The target is a DUF465 domain-containing protein: MFPEFRDLITELKQSDAHFTRLFDKHNELDQRIKNMEANIEIATQEEVETLKKEKLHLKDQIYSILKQKSA

The starting binder is an antibody Fv: VH: QVQLQQPGAELVKPGASVKMSCKASGYTSKTAGFTWVKQRPGQGLEWIGDITPANGETNYNEKFKSKATLTVDTSSSTAYMQLRSLTSEDSAVYYCAREAFGRTVYTGGMGYWGQGTSVTVSS VL: DIVLTQSPVSLAVSLGQRATISCRASESVDEDVVVEMYWYQQKPGQAPKLLIYRASSLASGIPARFSGSGSRTDFTLTIHPVEADDVATYYCQQDYGGIYTFGGGTKLEIK

The two are predicted to dock like this:
Amino acid sequence: MFPEFRDLITELKQSDAHFTRLFDKHNELDQRIKNMEANIEIATQEEVETLKKEKLHLKDQIYSILKQKSA
Amino acid sequence: QVQLQQPGAELVKPGASVKMSCKASGYTSKTAGFTWVKQRPGQGLEWIGDITPANGETNYNEKFKSKATLTVDTSSSTAYMQLRSLTSEDSAVYYCAREAFGRTVYTGGMGYWGQGTSVTVSS
Amino acid sequence: DIVLTQSPVSLAVSLGQRATISCRASESVDEDVVVEMYWYQQKPGQAPKLLIYRASSLASGIPARFSGSGSRTDFTLTIHPVEADDVATYYCQQDYGGIYTFGGGTKLEIK
Repeated sequence: MFPEFRDLITELKQSDAHFTRLFDKHNELDQRIKNMEANIEIATQEEVETLKKEKLHLKDQIYSILKQKSA
Repeated sequence: QVQLQQPGAELVKPGASVKMSCKASGYTSKTAGFTWVKQRPGQGLEWIGDITPANGETNYNEKFKSKATLTVDTSSSTAYMQLRSLTSEDSAVYYCAREAFGRTVYTGGMGYWGQGTSVTVSS
Repeated sequence: DIVLTQSPVSLAVSLGQRATISCRASESVDEDVVVEMYWYQQKPGQAPKLLIYRASSLASGIPARFSGSGSRTDFTLTIHPVEADDVATYYCQQDYGGIYTFGGGTKLEIK
């Protein structure tokens, strides 16, 4: 996610609790969605789409921070 | 059945410290934080800060950095807040809350609340 | 430092009518920051209860007569039709880059 910000992501994950929480929540959702699409975890199509929408919201928040901090 | 259990009341003397707990049950995420909110009698809500269970990282309202210390015990799913140097201004209800960020509900916002701990600072 | 201003401080509304509550954030310094707005209901002696997340989405179990709208600095909670169970204080809360701010609250009464 955002390979152009790799060094900044590493720095923020060590120094910013809010950023770290957003990043880890995004990864938790990403793993849950992968498990559901692989039929490892049972879910309806509606549940999967709801999680994908939430994952996108988290991604937008993460990007906003990265853009702000890289300016 | 997400529940956040808080002790109901604490009576303390000025200048002392108090440490209160918030025990989560039925909540499976370790990435969503425990959030603490202050409400004085007849007044509004104030955000104190939050703590991430997975790594113990904290985020404080600057106003409360010298007053509150947040900790978490992940093995018992319990968050703690310690308030120090108590004065009458610290008499309030203190809520813990967590995001609706669980098995199938991911809305953000403080979707789960404890019933609050009433702290009374009395001489 | 973000200040949320709720208006009115209190209002009285007849059963079946519309209640409108406003929440205005002070102007933000950076337009690139994602801002999330939430609405809570609090009845006397109870913890707050989440009504609206991300400005306009209903939380689980909240009746459709509650709605939220707005963007950036101006947000509105609407209750229509007002029922007796809606007597409470309502708070907006902003998440600005991880800094949470509550509005001062709006007390709703039945007239």

Numbering is sequential along each chain. Binder residues are marked heavy or light, and unmarked residues belong to the target.

The site is mostly helical and rich in charges. Heavy D50 forms a salt bridge with R21, heavy E99 with K25, and light R54 with E54. Heavy CDR-H1 hydrogen-bonds to E28, while the CDR-H3 rings of heavy F101 and heavy Y106 rest against L29. All structures and binding outcomes here are computed, not measured. Each trial modifies the current lead, initially the starting design.

## Trial 1: CDR-H3

The heavy T107->R variant looks like a far worse predicted binder than the current lead. The threonine only grazes E54, and the variant has no reliable modelled pose. Arginine could in principle pair with that glutamate, but it may be too bulky here. The swap is dropped.

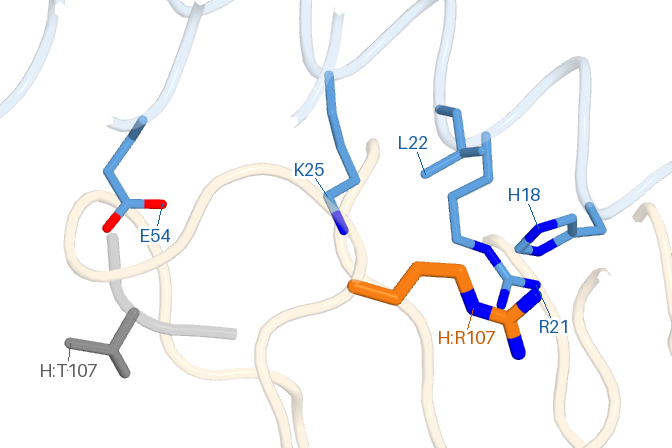
Heavy T107->R is overlaid on the earlier pose, with the old side chain gray, the new one orange, and target residues including R21, K25 and E54 blue. Only one of the repeated predictions is pictured each time, with dashes for its possible hydrogen bonds; only those that persist from model to model count as bonds in the text.

## Trial 2: CDR-H2, H3 and L3

Heavy T52->S/heavy F101->H/heavy T104->E/light G98->R is predicted to render the binder far less potent at binding the target. In the current lead, heavy T52 hydrogen-bonds to R21, heavy F101 lies across K25, E28 and L29, heavy T104 meets E47, and light G98 brushes H18. The variant cannot be placed confidently. A more polar ring beside L29 or an acid beside E47 could hurt, but neither effect is isolated. The set is discarded.

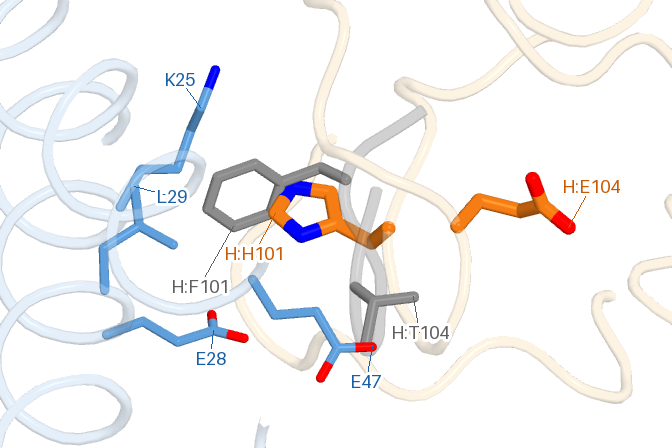
Heavy F101->H/heavy T104->E is overlaid on the earlier pose beside K25, E28, L29 and E47.

## Trial 3: CDR-H1

The heavy S29->N/heavy T31->E variant is modelled to engage the target far less strongly than the current lead does. Both original residues hydrogen-bond to E28, and heavy T31 also sits against D24, K25 and E28. No dependable pose emerges, though a glutamate between those target acids would plausibly be repelled. Neither swap is kept.

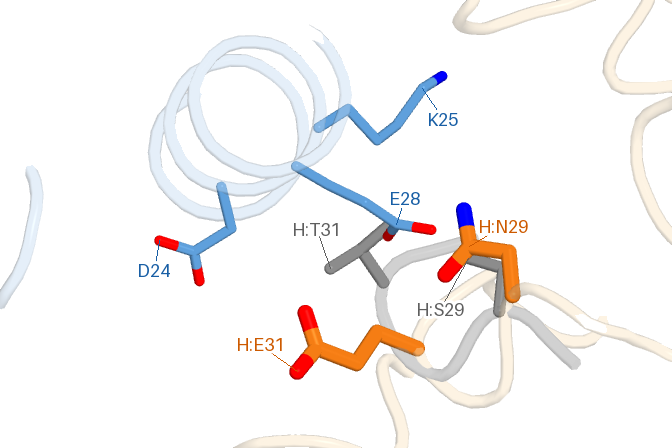
Heavy S29->N/heavy T31->E is superimposed on the earlier pose with D24, K25 and E28.

## Trial 4: CDR-H1 and H3

The computed binding call for heavy G33->K/heavy T104->R is a large loss. Heavy G33 lies just within reach of R21, and heavy T104 rests on E47. The new contacts are uncertain. Lysine might repel R21, and any attraction between the new arginine and E47 seems insufficient to rescue the pair. The current lead stands.

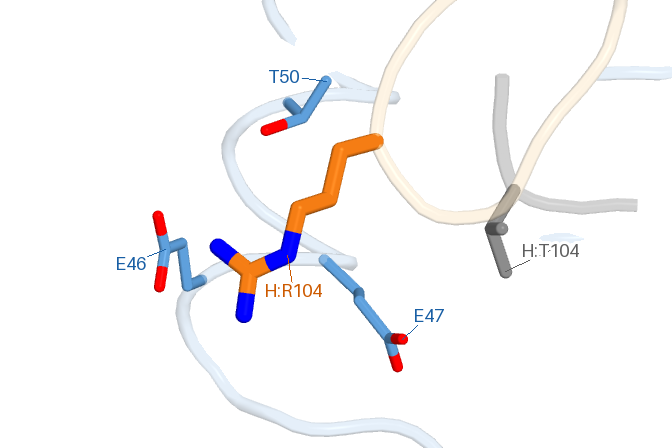
Heavy T104->R is laid onto the earlier pose near E46, E47 and T50.

## Trial 5: CDR-H1, L1 and L2

According to the structural model, heavy T31->K/heavy G33->Q/light V34->H/light R54->S greatly decreases binding. Besides altering residues facing R21 through E28, the set replaces light V34 against Q61 and light R54, which pairs with E54 and leans on H57. Serine cannot supply that salt bridge, but with no trustworthy pose, no single swap can be blamed. None carries forward.

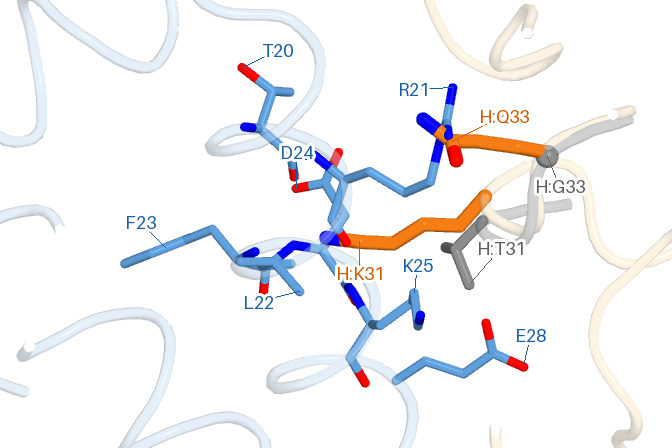
Heavy T31->K/heavy G33->Q is overlaid on the earlier pose along R21, D24, K25 and E28.

## Trial 6: CDR-H3 and L1

Seemingly, the heavy F101->Y/light E36->Y variant's predicted affinity is lower than the current lead's. The first swap adds a hydroxyl to the ring covering K25, E28 and L29, and the second enlarges a residue that skims Q61. Either could crowd the interface, although the pose is too uncertain to tell. Both are dropped.

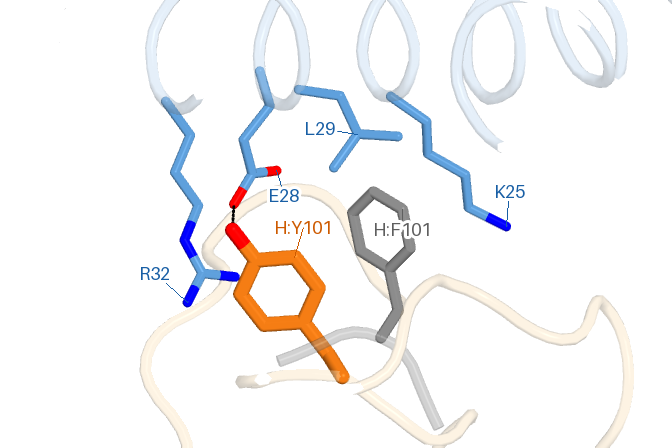
Heavy F101->Y is shown with K25, E28, L29 and R32.

## Trial 7: CDR-H1

The heavy T28->I variant looks like a better predicted binder than the current lead. Neither threonine nor isoleucine touches the target consistently, and nearby heavy T31 loses its packing against E28. The contacts do not explain the gain. This variant becomes the current lead.

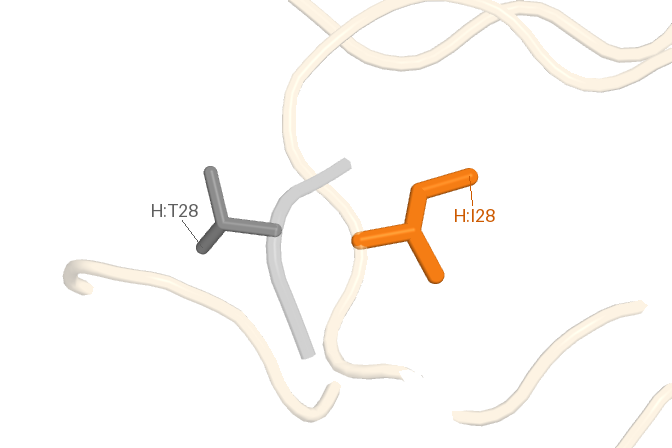
Heavy T28->I is shown with no target residue close enough to draw.

## Trial 8: CDR-H2

Heavy A54->K/heavy E57->L is predicted to render the binder more potent at binding the target. Where alanine has no lasting contact, heavy K54 reaches D24, packing against it and forming a salt bridge. Heavy L57 keeps the glutamate's contact with A17 and extends it to T20.

Both changes make chemical sense: a long cation reaches an acid, and a nonpolar side chain meets small, methyl-bearing residues. Either or both may account for the gain, and both join the current lead.

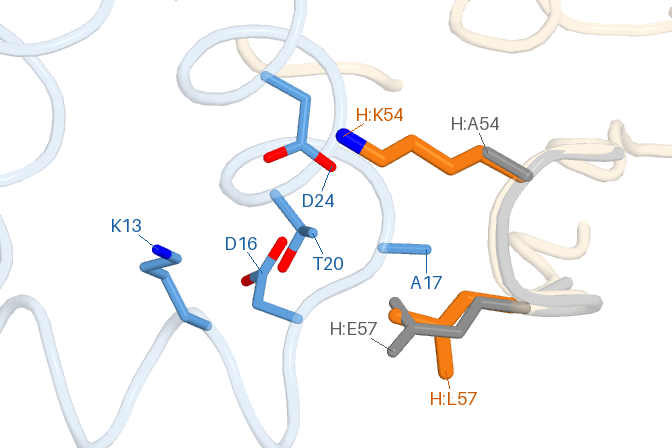
Heavy A54->K/heavy E57->L is shown with K13, D16, A17, T20 and D24.

## Trial 9: CDR-H2, H3 and L2

The heavy T52->S/heavy T58->S/heavy F101->S/light R54->S variant is expected to engage the target much less strongly than the current lead does. Heavy S52 loses the hydrogen bond to R21, heavy S101 gives up the packing on K25 and L29, and light S54 loses the E54 salt bridge and only skims H57. Heavy position 58 grazes A17 either way. Heavy Y106 also loses contact with R32, L51 and E54.

New contacts elsewhere, including heavy L57 against S15, apparently cannot replace what the shorter side chains surrender. The set is discarded.

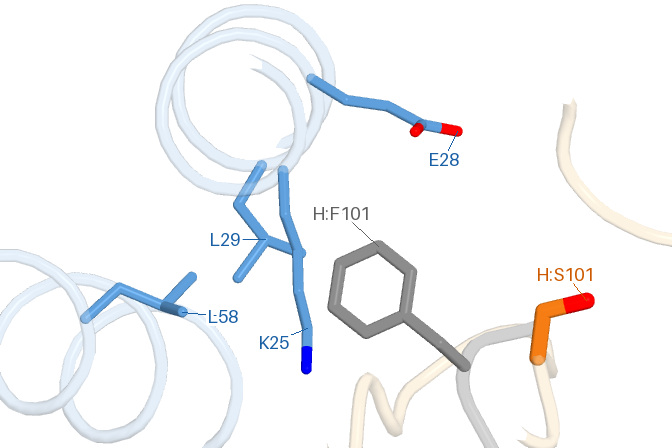
Heavy F101->S is shown with K25, E28, L29 and L58.

## Trial 10: CDR-H1 and H3

The computed binding call for heavy T31->S/heavy G33->Q/heavy V105->Y/heavy G108->R is a gain. Heavy S31 stops packing against D24 but retains the hydrogen bond to E28. Heavy Q33 lies along R21, which glycine only brushes, and hydrogen-bonds to K25. At positions previously without steady contacts, heavy Y105 grazes L51 and heavy R108 hydrogen-bonds to Q61.

Elsewhere, heavy Y27 gains a hydrogen bond to R32, and heavy T104 meets M36 and bonds to E47. Heavy Y106 releases R32 and L51, and light V34 releases S64. Long polar side chains replacing glycines plausibly bridge gaps to the target, though the credit belongs to the set. Heavy G33->Q also appears in trial 5, so a losing combination need not condemn each member. All four swaps are kept.

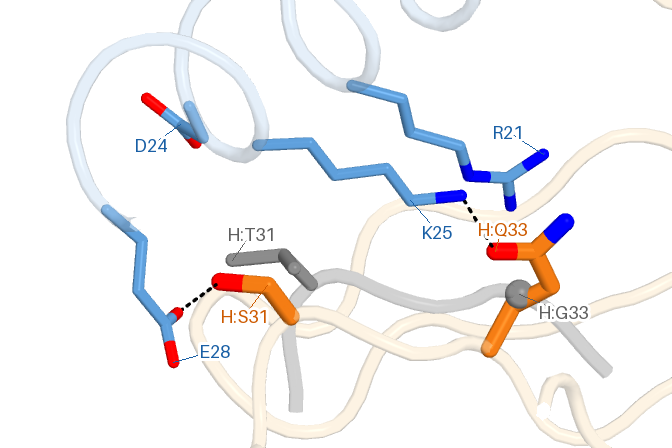
Heavy T31->S/heavy G33->Q is shown with R21, D24, K25 and E28.

## Trial 11: CDR-H1, H3 and L1

According to the structural model, heavy S29->T/heavy R103->H/light D30->Q/light D32->Q sharply decreases binding. Heavy T29 preserves the hydrogen bond to E28 and adds packing, while heavy H103 keeps the backbone bond to R32 and relieves a close approach of like charges.

However, light Q30 loses the hydrogen bond to Q68, light Q32 loses faint contacts with S64 and Q68, and heavy T104 no longer bonds to E47. These losses may outweigh new light-chain contacts with Q61 and S64. The current lead stands.

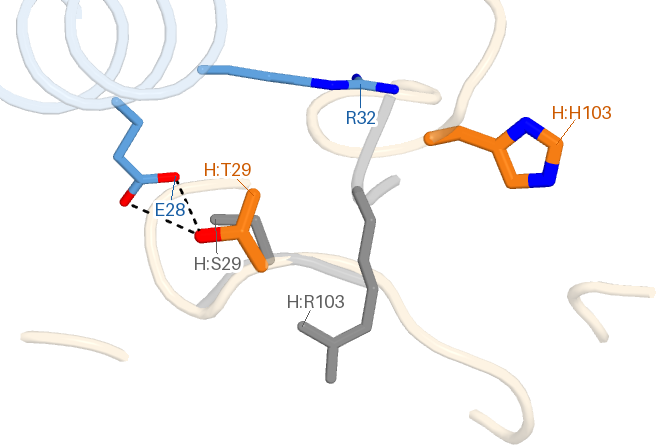
Heavy S29->T/heavy R103->H appears with E28 and R32, the old binder overlaid on the new pose.

## Trial 12: CDR-H2 and H3

Seemingly, the heavy L57->T/heavy Y106->L variant's predicted affinity is lower than the current lead's. Heavy T57 retains A17 but loses the T20 packing and a backbone hydrogen bond to R21. Heavy L106 still meets L29 and E54, and adds L51. Elsewhere, packing on M36 and Q61 is lost, and heavy R108 approaches the like-charged K25. The cost may therefore be spread across the interface. Neither swap is kept.

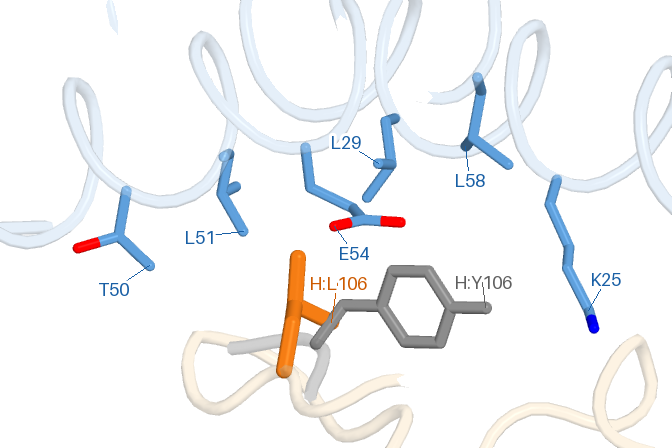
Heavy Y106->L is shown among target residues including L29, L51 and E54.

## Trial 13: CDR-H3

The heavy F101->Y variant looks like a far worse predicted binder than the current lead. Phenylalanine sits against K25, E28 and L29, whereas tyrosine only grazes E28, L29 and R32. The hydrogen bonds from heavy Y27 to R32 and heavy T104 to E47 also disappear, although heavy R103 gains a salt bridge to E41.

This swap isolates one added hydroxyl. The surface formed by L29 and the carbon stems of its charged neighbours probably accommodates a polar ring tip poorly. Phenylalanine stays.

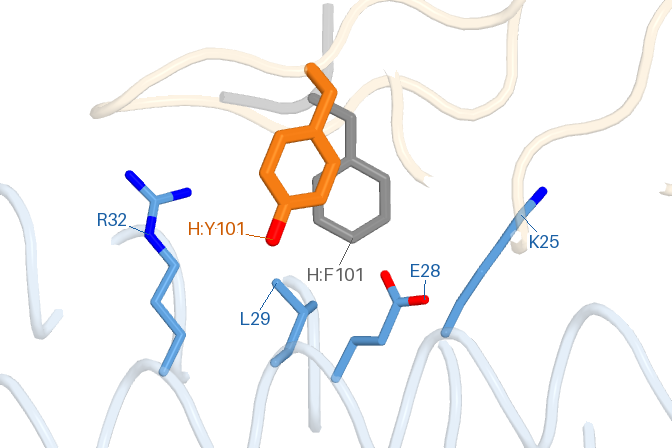
Heavy F101->Y appears beside K25, E28, L29 and R32.

## Trial 14: CDR-H2 and H3

The heavy N59->S/heavy F101->V variant is modelled to engage the target far less strongly than the current lead does. The pose changes: heavy position 59 trades a faint contact with R21 for a hydrogen bond to K69, and heavy V101 has no steady partner. Valine is nonpolar but may be too short to span K25, E28 and L29, although its effect is not isolated. Both swaps are dropped.

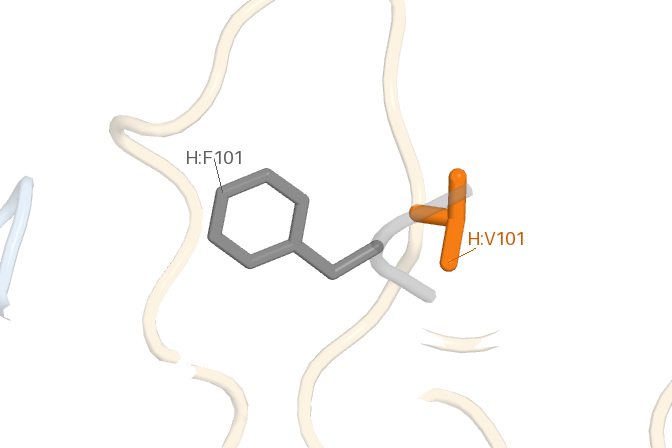
Heavy F101->V appears with the old binder overlaid on the new pose and no target residue near enough to draw.

## Trial 15: CDR-H1, H2 and H3

Heavy S31->T/heavy Q33->G/heavy L57->E/heavy R108->G is predicted to render the binder far less potent at binding the target. Each swap restores a starting residue. Heavy T31 regains D24 and still bonds to E28, but heavy G33 loses R21 and K25, heavy E57 keeps only A17, and heavy G108 loses Q61. This supports the replaced residues as a group, and they stay in the current lead.

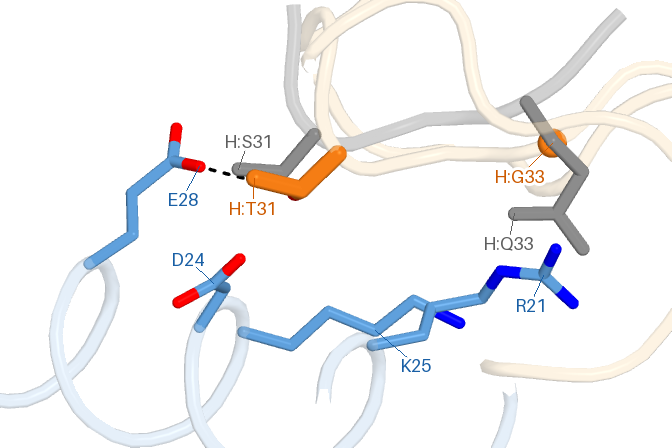
Heavy S31->T/heavy Q33->G is shown with R21, D24, K25 and E28.

## What the predictions favor

The best design overall comes from trial 10: VH: QVQLQQPGAELVKPGASVKMSCKASGYISKSAQFTWVKQRPGQGLEWIGDITPKNGLTNYNEKFKSKATLTVDTSSSTAYMQLRSLTSEDSAVYYCAREAFGRTYYTRGMGYWGQGTSVTVSS VL: DIVLTQSPVSLAVSLGQRATISCRASESVDEDVVVEMYWYQQKPGQAPKLLIYRASSLASGIPARFSGSGSRTDFTLTIHPVEADDVATYYCQQDYGGIYTFGGGTKLEIK

It carries the swaps from trials 7, 8 and 10, all in the heavy chain. Its interface is confidently modelled, and it is predicted to bind far better than the start.

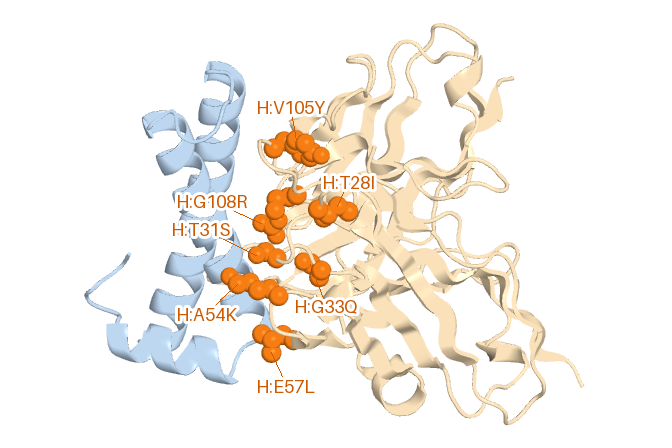
The final complex shows the target in pale blue, the binder in pale orange, and side chains that differ from the start as orange spheres.

The clearest predicted preference is phenylalanine at heavy 101, across K25, E28 and L29. Every variant replacing it fares worse, though only tyrosine is tested alone. Around it, the favored design keeps heavy Y106 against L29 and E54, and matches charges: heavy D50 with R21, heavy E99 with K25, and light R54 with E54. Those heavy-chain acids are never varied, so their value is inferred from structure.

With support from grouped swaps, the predictions also favor small hydroxyl residues at heavy 29 and 31 facing E28, lysine at heavy 54 near D24, and leucine at heavy 57 over A17 and T20. They favor long polar side chains at heavy 33 and 108 (glutamine reaching K25, arginine reaching Q61), and aspartate at light 30 for Q68. Isoleucine at heavy 28 helps in the model for unclear reasons.

The predictions argue against arginine at heavy 107 and, more tentatively, against charged residues at heavy 31 or 104, or trimming light R54 to serine.